User: The target is an exonuclease domain-containing protein from Verrucomicrobiales.

Target sequence: MTIAETTFAALDFEAAGAVPDKPDVPIQIGIATGRLGEQPVLYDSFLAIDRPVTRGAQRVHGITDAQLAGAPTLLQLYPTLKQHLGNCPLVAHAHGTEKRFLASLPGHPFGPWLDTLKLARKVYPQAESHRLGGLCDALGLTPRLRELVPGRDWHDALFDAAASLILLFHIVEELDLAEHPLGTLRL

Starting minibinder: NSVFDRRLEEFKRAVRAIARIDKDGDSEGADRLLKSIVDAINRTNSKRLLLRMLAYADREEKEVGSPAVRKVVRAVQKAYLLMDDSADQ

The predicted pose of the binder on its target:
Amino acid sequence: MTIAETTFAALDFEAAGAVPDKPDVPIQIGIATGRLGEQPVLYDSFLAIDRPVTRGAQRVHGITDAQLAGAPTLLQLYPTLKQHLGNCPLVAHAHGTEKRFLASLPGHPFGPWLDTLKLARKVYPQAESHRLGGLCDALGLTPRLRELVPGRDWHDALFDAAASLILLFHIVEELDLAEHPLGTLRL
Amino acid sequence: NSVFDRRLEEFKRAVRAIARIDKDGDSEGADRLLKSIVDAINRTNSKRLLLRMLAYADREEKEVGSPAVRKVVRAVQKAYLLMDDSADQ
């Protein structure tokens, strides 16, 4: 299976913020799913939690407790997540948090994972920043991203997920990797 | 090692040469030299050497804006990405 033949599912989580004695929890998931050269399918949802969003986290992503009212739990979304993520290689920029949050779901593991941070460090070792926003700005990708996900910005889970997908496809196109095996991207 | 230094200097000279040929509008000359440079890149079995090549070519491309040098940068990026992790010598 070549990269051009593969449907990728990029995802990102925003989180409530760490508090003493409790692990961080996700409050928004964003998913961008597609093949090279096609318009991705976009999905996002807020996620219900049992505690307030920390002020520190809110300063980063702007998500309030009011916006989480009535949202499903991550577990309640599981059938929808299987629809969007099932049978796809998963894409994330520094994927450890995303993998950890998905691991809280019972049953079938998601994956395999492609980490755009690891990929970008190999392709652009001279970049001043390997943070997703900095890379997208330096590579001229941010205008396309704003057109793809209008009304959103950095630190929105859908915007950031779409950015990871666009960055992956930019690298594939720049280096002419479309006809290479999917394993070429495994890092 | 002297092999490393010699290969890096040969690469640097080739990059400067292709930039000049490209600036002069000799597209056939640039294509011939590009093929030779890409062949040398693909024969490189050292991640450390590829990184030094990339640093040089990337700086040169930004300074002169040559499409031919940009192709060299992409060839080095691709060769580094495709190199087996166990091949670092």

Expert: All structures and binding effects here are computed predictions, not experimental findings.

User: On binder helix 4, Arg74 lies against target Glu174 and Leu175, forming a salt bridge with the glutamate, and Tyr80 rests on target Lys122. Tighter or looser binding after R74I/Y80H?

Expert: Tighter, by prediction, so this mutant becomes the reference, the best design so far and the base for further edits. His80 keeps the contact with target Lys122 and adds a hydrogen bond to its backbone. Ile74 still touches target Glu174, while binder Arg70 takes over the salt bridge. The added hydrogen bond may outweigh the contacts that binder positions 74 and 77 lose with target Leu175.

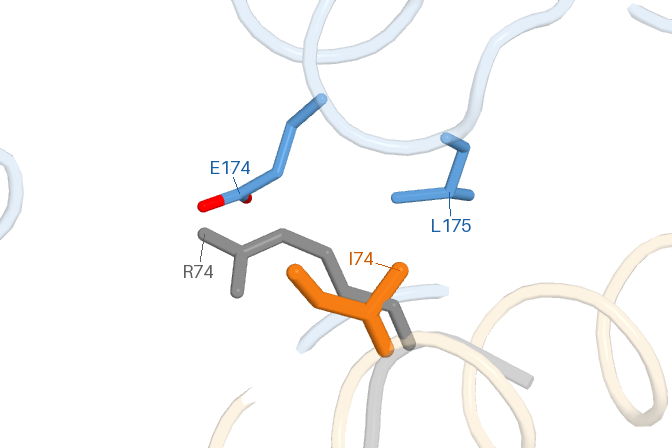
R74I beside target Glu174 and Leu175, with the old side chain gray, the new one orange and target residues blue. Each close-up shows one of several predicted models, with close polar atoms joined by dashes; the text counts only contacts that most of the models share.

User: Binder Ile74 touches target Glu174, Lys78 hydrogen-bonds to the backbone of target Leu175 and Asp176, and His80 to that of target Lys122. Does I74L/K78Q/H80Q bind less or more avidly than the reference?

Expert: Far less avidly, the predictions say. The mutant cannot be placed reliably on the target. Disturbing both sets of backbone hydrogen bonds is a plausible cause, though the three edits cannot be separated.

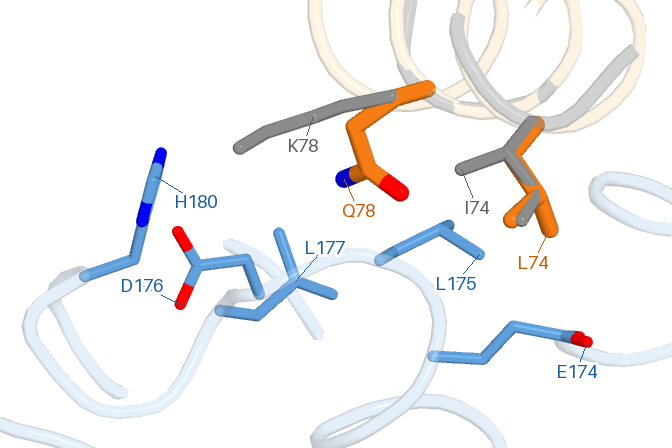
K78Q and I74L overlaid on the reference pose, near target Glu174, Leu175 and Asp176.

User: On binder helix 4, Gln77 touches target Val123, and Leu81 nestles among target Leu119, Lys122, Val123 and Leu187. Explain what Q77F/L81I does to binding.

Expert: It severely impairs predicted binding, and no dependable complex emerges. The phenyl ring may be too bulky, or isoleucine, which branches closer to the backbone, may fit leucine's hydrophobic site poorly.

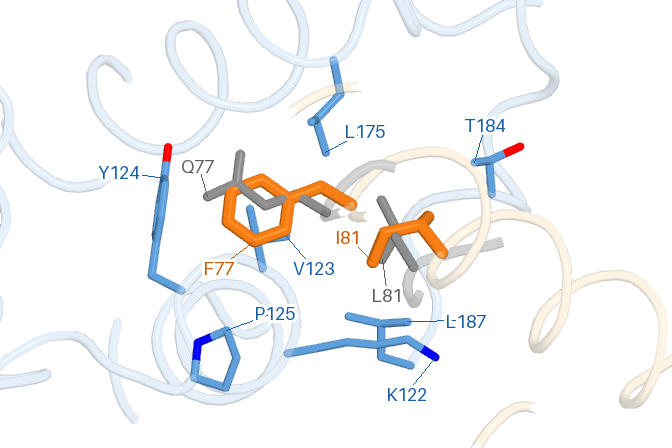
L81I and Q77F near target Lys122, Val123, Leu175 and Leu187.

User: On binder helix 3, Ala55 only grazes target Gln126, and Asp58 has no consistent partner. What does A55T/D58M do to binding?

Expert: Nothing notable; predicted binding holds steady and the reference stays. Thr55 hydrogen-bonds to target Gln126, and binder Met58 and Leu54 lean against it. These contacts may only just repay the cost of taking a polar loop residue away from water.

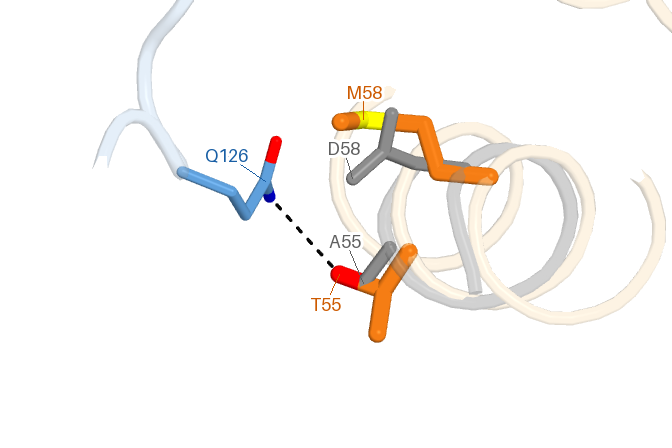
A55T and D58M beside target Gln126.

User: Binder Leu51, on helix 3, rests on target Pro125, while Lys78 lies along target Leu175 and bonds to the backbone there and at Asp176. Tighter or looser after L51F/K78R?

Expert: Looser, as modelled. Phe51 still meets target Pro125. Arg78 keeps the hydrogen bond to target Leu175 and gains one to His180, but loses the Asp176 bond and its packing against Leu175. Binder Lys47 also sits near target Arg186, a like charge. These costs may outweigh new packing by binder Ala55 and Gln77.

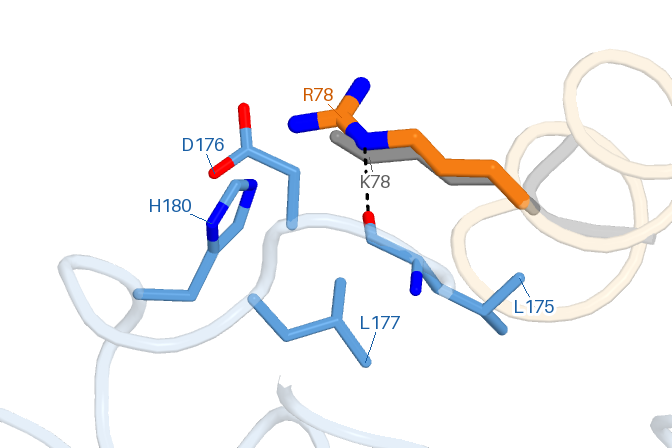
K78R near target Leu175, Asp176, Leu177 and His180.

User: Binder Ala55 still just brushes target Gln126, and Asp58 lacks a stable contact. Does A55T/D58R bind less or more avidly than the reference?

Expert: About equally avidly, by prediction, so neither edit is kept. Thr55 hydrogen-bonds to target Gln126, Arg58 bonds to its backbone, and binder Leu51 and Leu54 engage it too. Polar bonds here probably replace similar bonds to water, for little net gain.

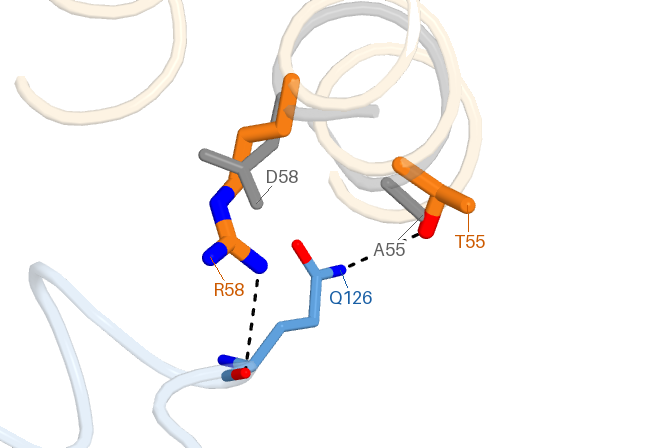
D58R and A55T beside target Gln126.

User: Binder Gln77 meets target Val123, Lys78 holds the target backbone at Leu175 and Asp176, and Leu81 fills the site around target Leu119 and Val123. Explain what Q77M/K78V/L81E does to binding.

Expert: It greatly impairs modelled binding, leaving no trustworthy bound arrangement. Valine's side chain cannot make lysine's hydrogen bonds, and glutamate would bring a charge into a largely hydrophobic site. Either could contribute, as could the loss of Gln77.

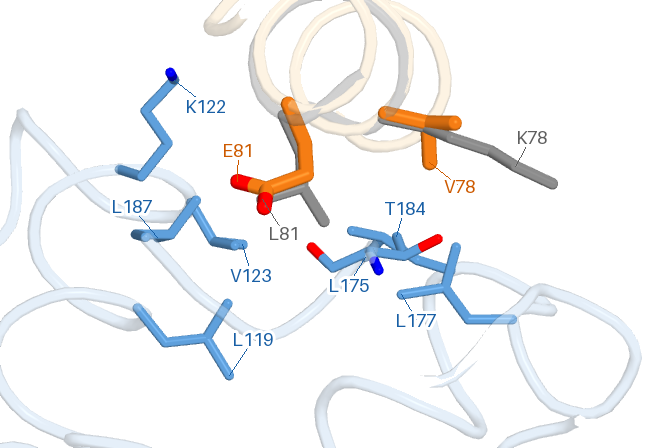
L81E and K78V overlaid on the reference pose, near target Leu119, Val123, Leu175 and Leu177.

User: Binder Ile74 sits against target Glu174, and Gln77 against target Val123. What does I74E/Q77Y do to binding?

Expert: It sharply weakens predicted binding, and the binder's placement becomes uncertain. Glu74 would likely repel target Glu174, while a tyrosine ring at position 77 may crowd the interface.

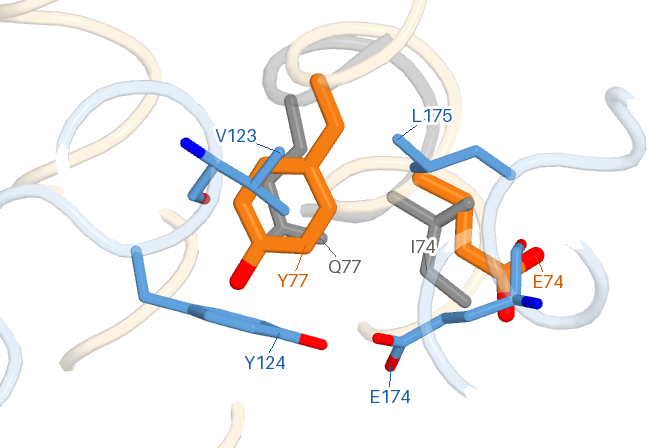
Q77Y and I74E near target Val123, Tyr124, Glu174 and Leu175.

User: On binder helix 3, Leu54 touches target Pro125 and Ala55 skims target Gln126. Lys71, on helix 4, has no lasting contact. Tighter or looser after L54I/A55F/K71R?

Expert: Tighter, by prediction, and this mutant becomes the reference. Ile54 and Phe55 each lie against both target Pro125 and Gln126, and binder Asp58 now touches and hydrogen-bonds to that glutamine. Arg71 stays unengaged. Aromatic rings sit well on proline, so fuller coverage of this target loop is the likely reason, though no edit is isolated.

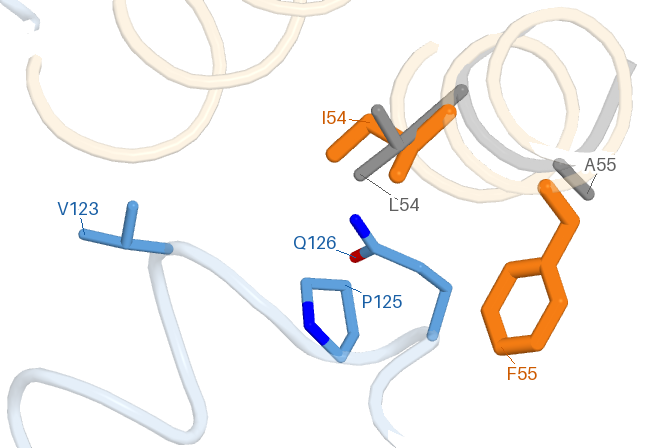
L54I and A55F near target Val123, Pro125 and Gln126.

User: Binder Ile74 now touches target Glu174 and Leu175, and Leu81 touches target Leu119, Lys122 and Val123. Does I74M/L81S bind less or more avidly than the reference?

Expert: Much less avidly, as computed, with no reliable picture of the complex. Small, polar serine probably leaves the hydrophobic site unfilled, although Met74 may share the blame.

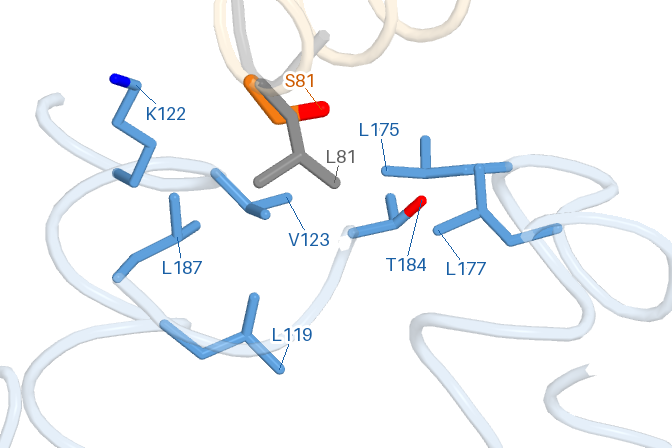
L81S overlaid on the reference pose, near target Leu119, Lys122 and Val123.

User: Binder Ala17, on helix 1, and Thr44, in a loop, make no consistent target contact. Explain what A17E/T44V does to binding.

Expert: It leaves predicted binding essentially unchanged, and the reference stands. Neither new side chain engages the target, which is presumably why.

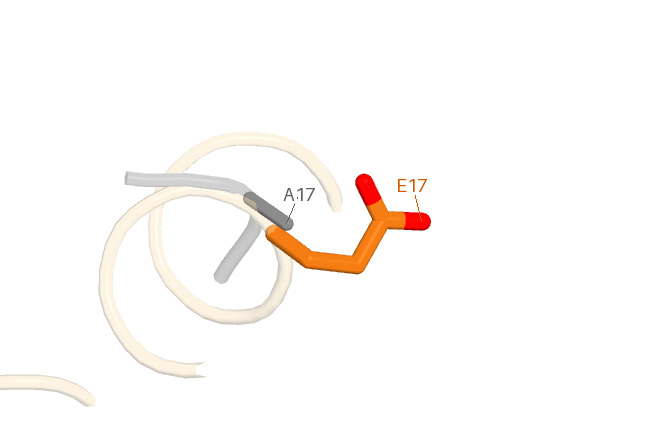
A17E, with no target residue close enough to draw.

User: Binder Lys47, on helix 3, sits near the like-charged target Lys122. Binder Arg43, on helix 2, and Met53, on helix 3, lack steady target partners. What does R43A/K47R/M53L do to binding?

Expert: Little; modelled binding holds steady and the edits are not kept. Arg47 remains a positive charge near target Lys122, so any repulsion probably persists. Ala43 and Leu53 add no contacts.

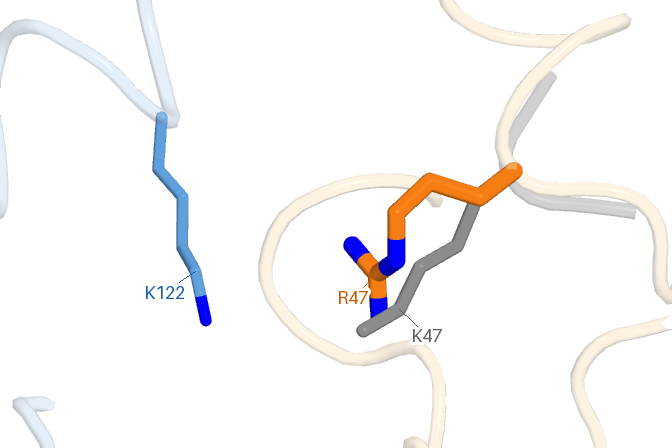
K47R beside target Lys122.

User: Binder Leu51 touches target Pro125, and Phe55 covers target Pro125 and Gln126. Binder Lys78 makes its two backbone bonds while lying against target Leu175 and Leu177. Tighter or looser after L51V/F55T/K78T?

Expert: Looser, the predictions say. Val51 still reaches target Pro125, but Thr55 touches only target Gln126, and Thr78 loses both bonds and scarcely reaches target Leu175. Binder Ile74 and Gln77 also lose a contact each. The shorter side chains seem to loosen the hold of both helices.

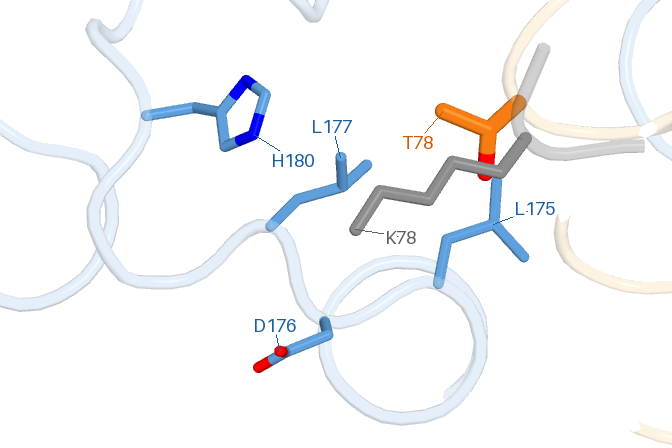
K78T near target Leu175, Asp176, Leu177 and His180.

User: Binder Val3 on helix 1, Glu28 on helix 2 and Asp88 in the tail have no regular target contact. Does V3E/E28P/D88P bind less or more avidly than the reference?

Expert: About equally avidly, as modelled, so the reference remains. The new residues also stay out of the interface. Proline can disrupt a helix, but any such effect at position 28 does not show in this outcome.

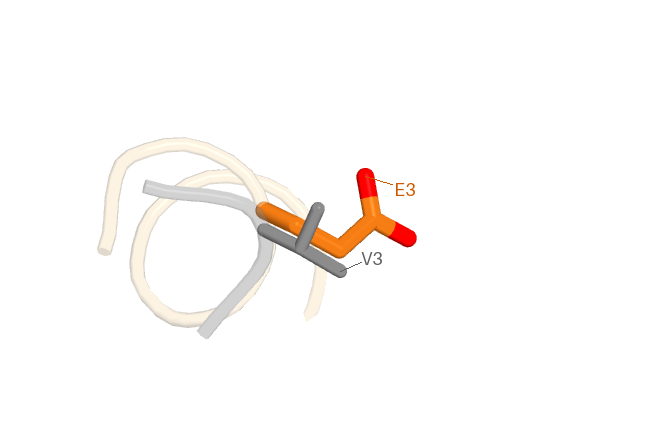
V3E, with no target residue near enough to show.

User: Binder Arg70, on helix 4, forms a salt bridge with target Glu174, while the binder's terminal Gln89 has no stable partner. Explain what R70H/Q89D does to binding.

Expert: It leaves computed binding about the same, and the edits are dropped. His70 hardly reaches target Glu174, Asp89 adds no contact, and binder Lys47 is no longer close to target Lys122. The salt bridge may be worth little, or reduced repulsion may offset its loss.

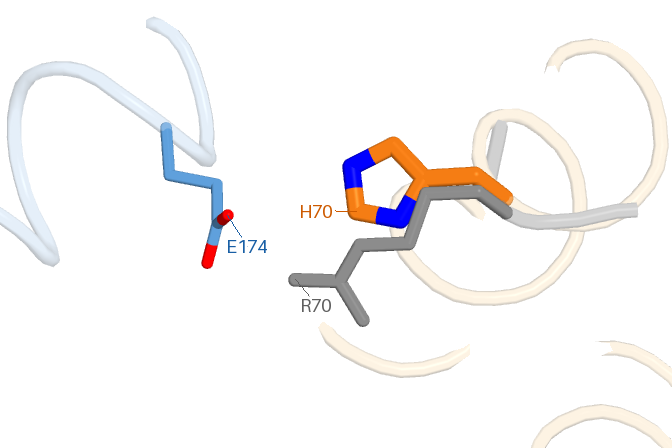
R70H beside target Glu174.

User: Binder Lys35 on helix 2, Glu60 on helix 3 and Met83 in the tail make no lasting target contacts. What does K35Q/E60L/M83L do to binding?

Expert: Nothing notable is predicted, and the reference stays. Only Leu83 gains a contact, a hydrogen bond from its backbone to target Arg186, which apparently adds little.

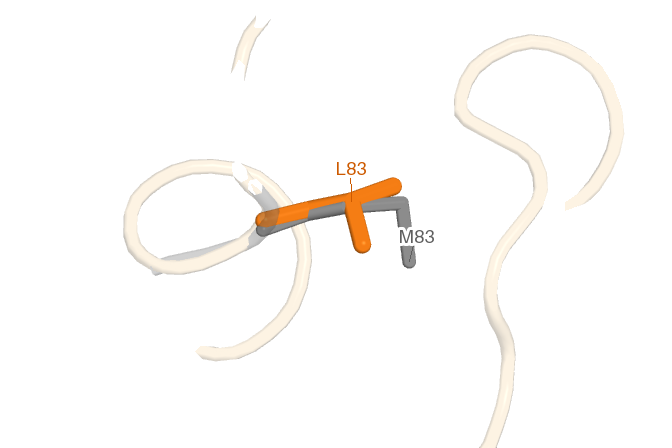
M83L, with no target residue within drawing range.

User: Binder Ile54 rests on target Pro125 and Gln126, Ile74 on target Glu174 and Leu175, and Leu81 on target Leu119, Lys122 and Val123. Tighter or looser after I54T/I74N/L81F?

Expert: Far looser, by prediction. Phe81 keeps leucine's partners, reaches target Leu175, Leu177 and Thr184, and bonds through its backbone to target Arg186. However, Thr54 only brushes target Gln126, Asn74 loses target Leu175, and binder Gln77 loses its packing and backbone hydrogen bond at target Val123. The two polar replacements probably sacrifice useful packing, and the larger ring may displace Gln77, so extra contacts at one position can mislead.

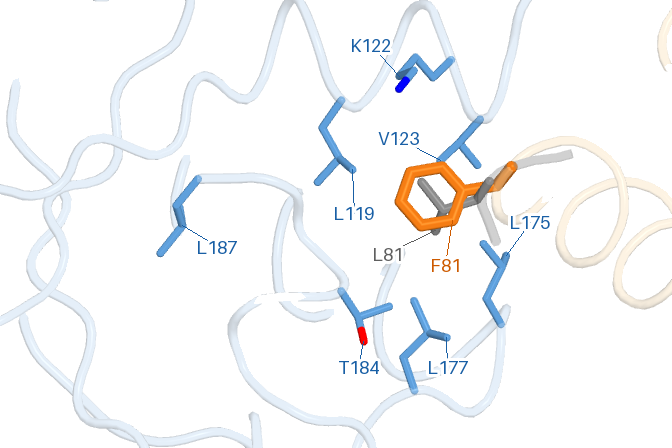
L81F among target Leu119, Lys122, Val123, Leu175, Leu177 and Thr184.

User: Binder Leu33, on helix 2, and Met83, in the tail, have no consistent target partners. Does L33K/M83L bind less or more avidly than the reference?

Expert: About equally avidly, as computed, so neither edit is kept. Neither new residue engages the target. The earlier bond between Leu83 and target Arg186 does not recur, suggesting it is not a dependable effect of M83L.

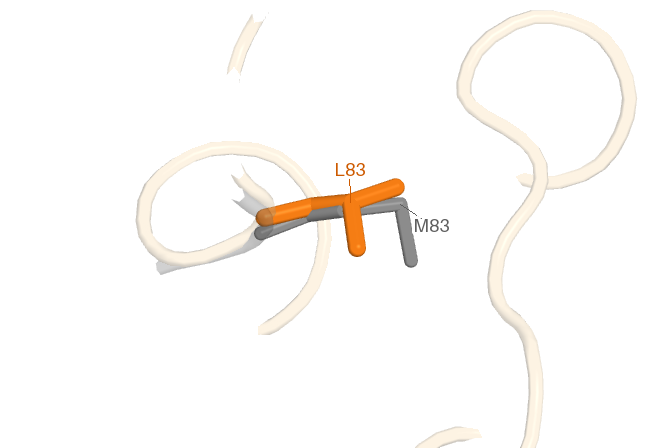
M83L, with no target residue close enough to appear.

User: Which design is best overall?

Expert: The one carrying R74I/Y80H and L54I/A55F/K71R. It is predicted to bind more tightly than the starting design, with a confidently modelled interface.

Final sequence: NSVFDRRLEEFKRAVRAIARIDKDGDSEGADRLLKSIVDAINRTNSKRLLLRMIFYADREEKEVGSPAVRRVVIAVQKAHLLMDDSADQ

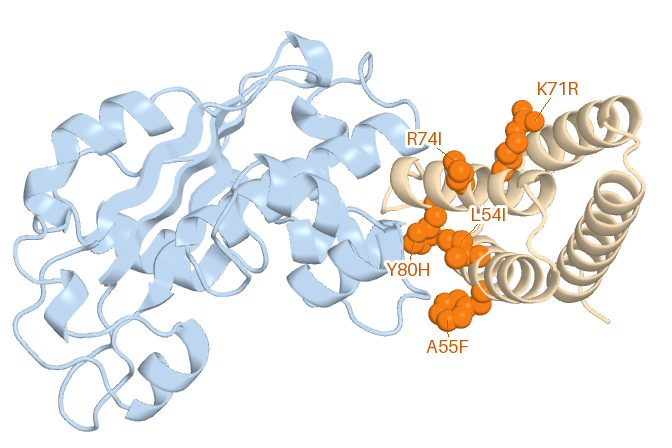
The final complex, with the target pale blue, the binder pale orange and side chains that differ from the start as orange spheres.

User: What does this target want from a binder?

Expert: The predictions favor binder helix 4 spanning the target patches around Val123 and Leu175, with helix 3 covering the target loop at Pro125 and Gln126. Every mutant combines edits, so preferences at single positions are inferences.

On helix 4, they favor a medium-sized hydrophobic leucine at 81 and an isoleucine at 74, alongside Gln77, Lys78 and His80, which both pack and hydrogen-bond to the target backbone. On helix 3, they favor nonpolar Leu51 and Ile54 and aromatic Phe55, with Asp58 bonding to target Gln126. Binder Arg70 and Asp85 form salt bridges with target Glu174 and Lys122 respectively, though Arg70 appears replaceable.

The predictions argue against polar or differently shaped side chains at 81, aromatic rings at 77, a negative charge at 74 and replacing Lys78, even with arginine. Further polar bonds to target Gln126, and edits away from the interface, bring no clear predicted gain.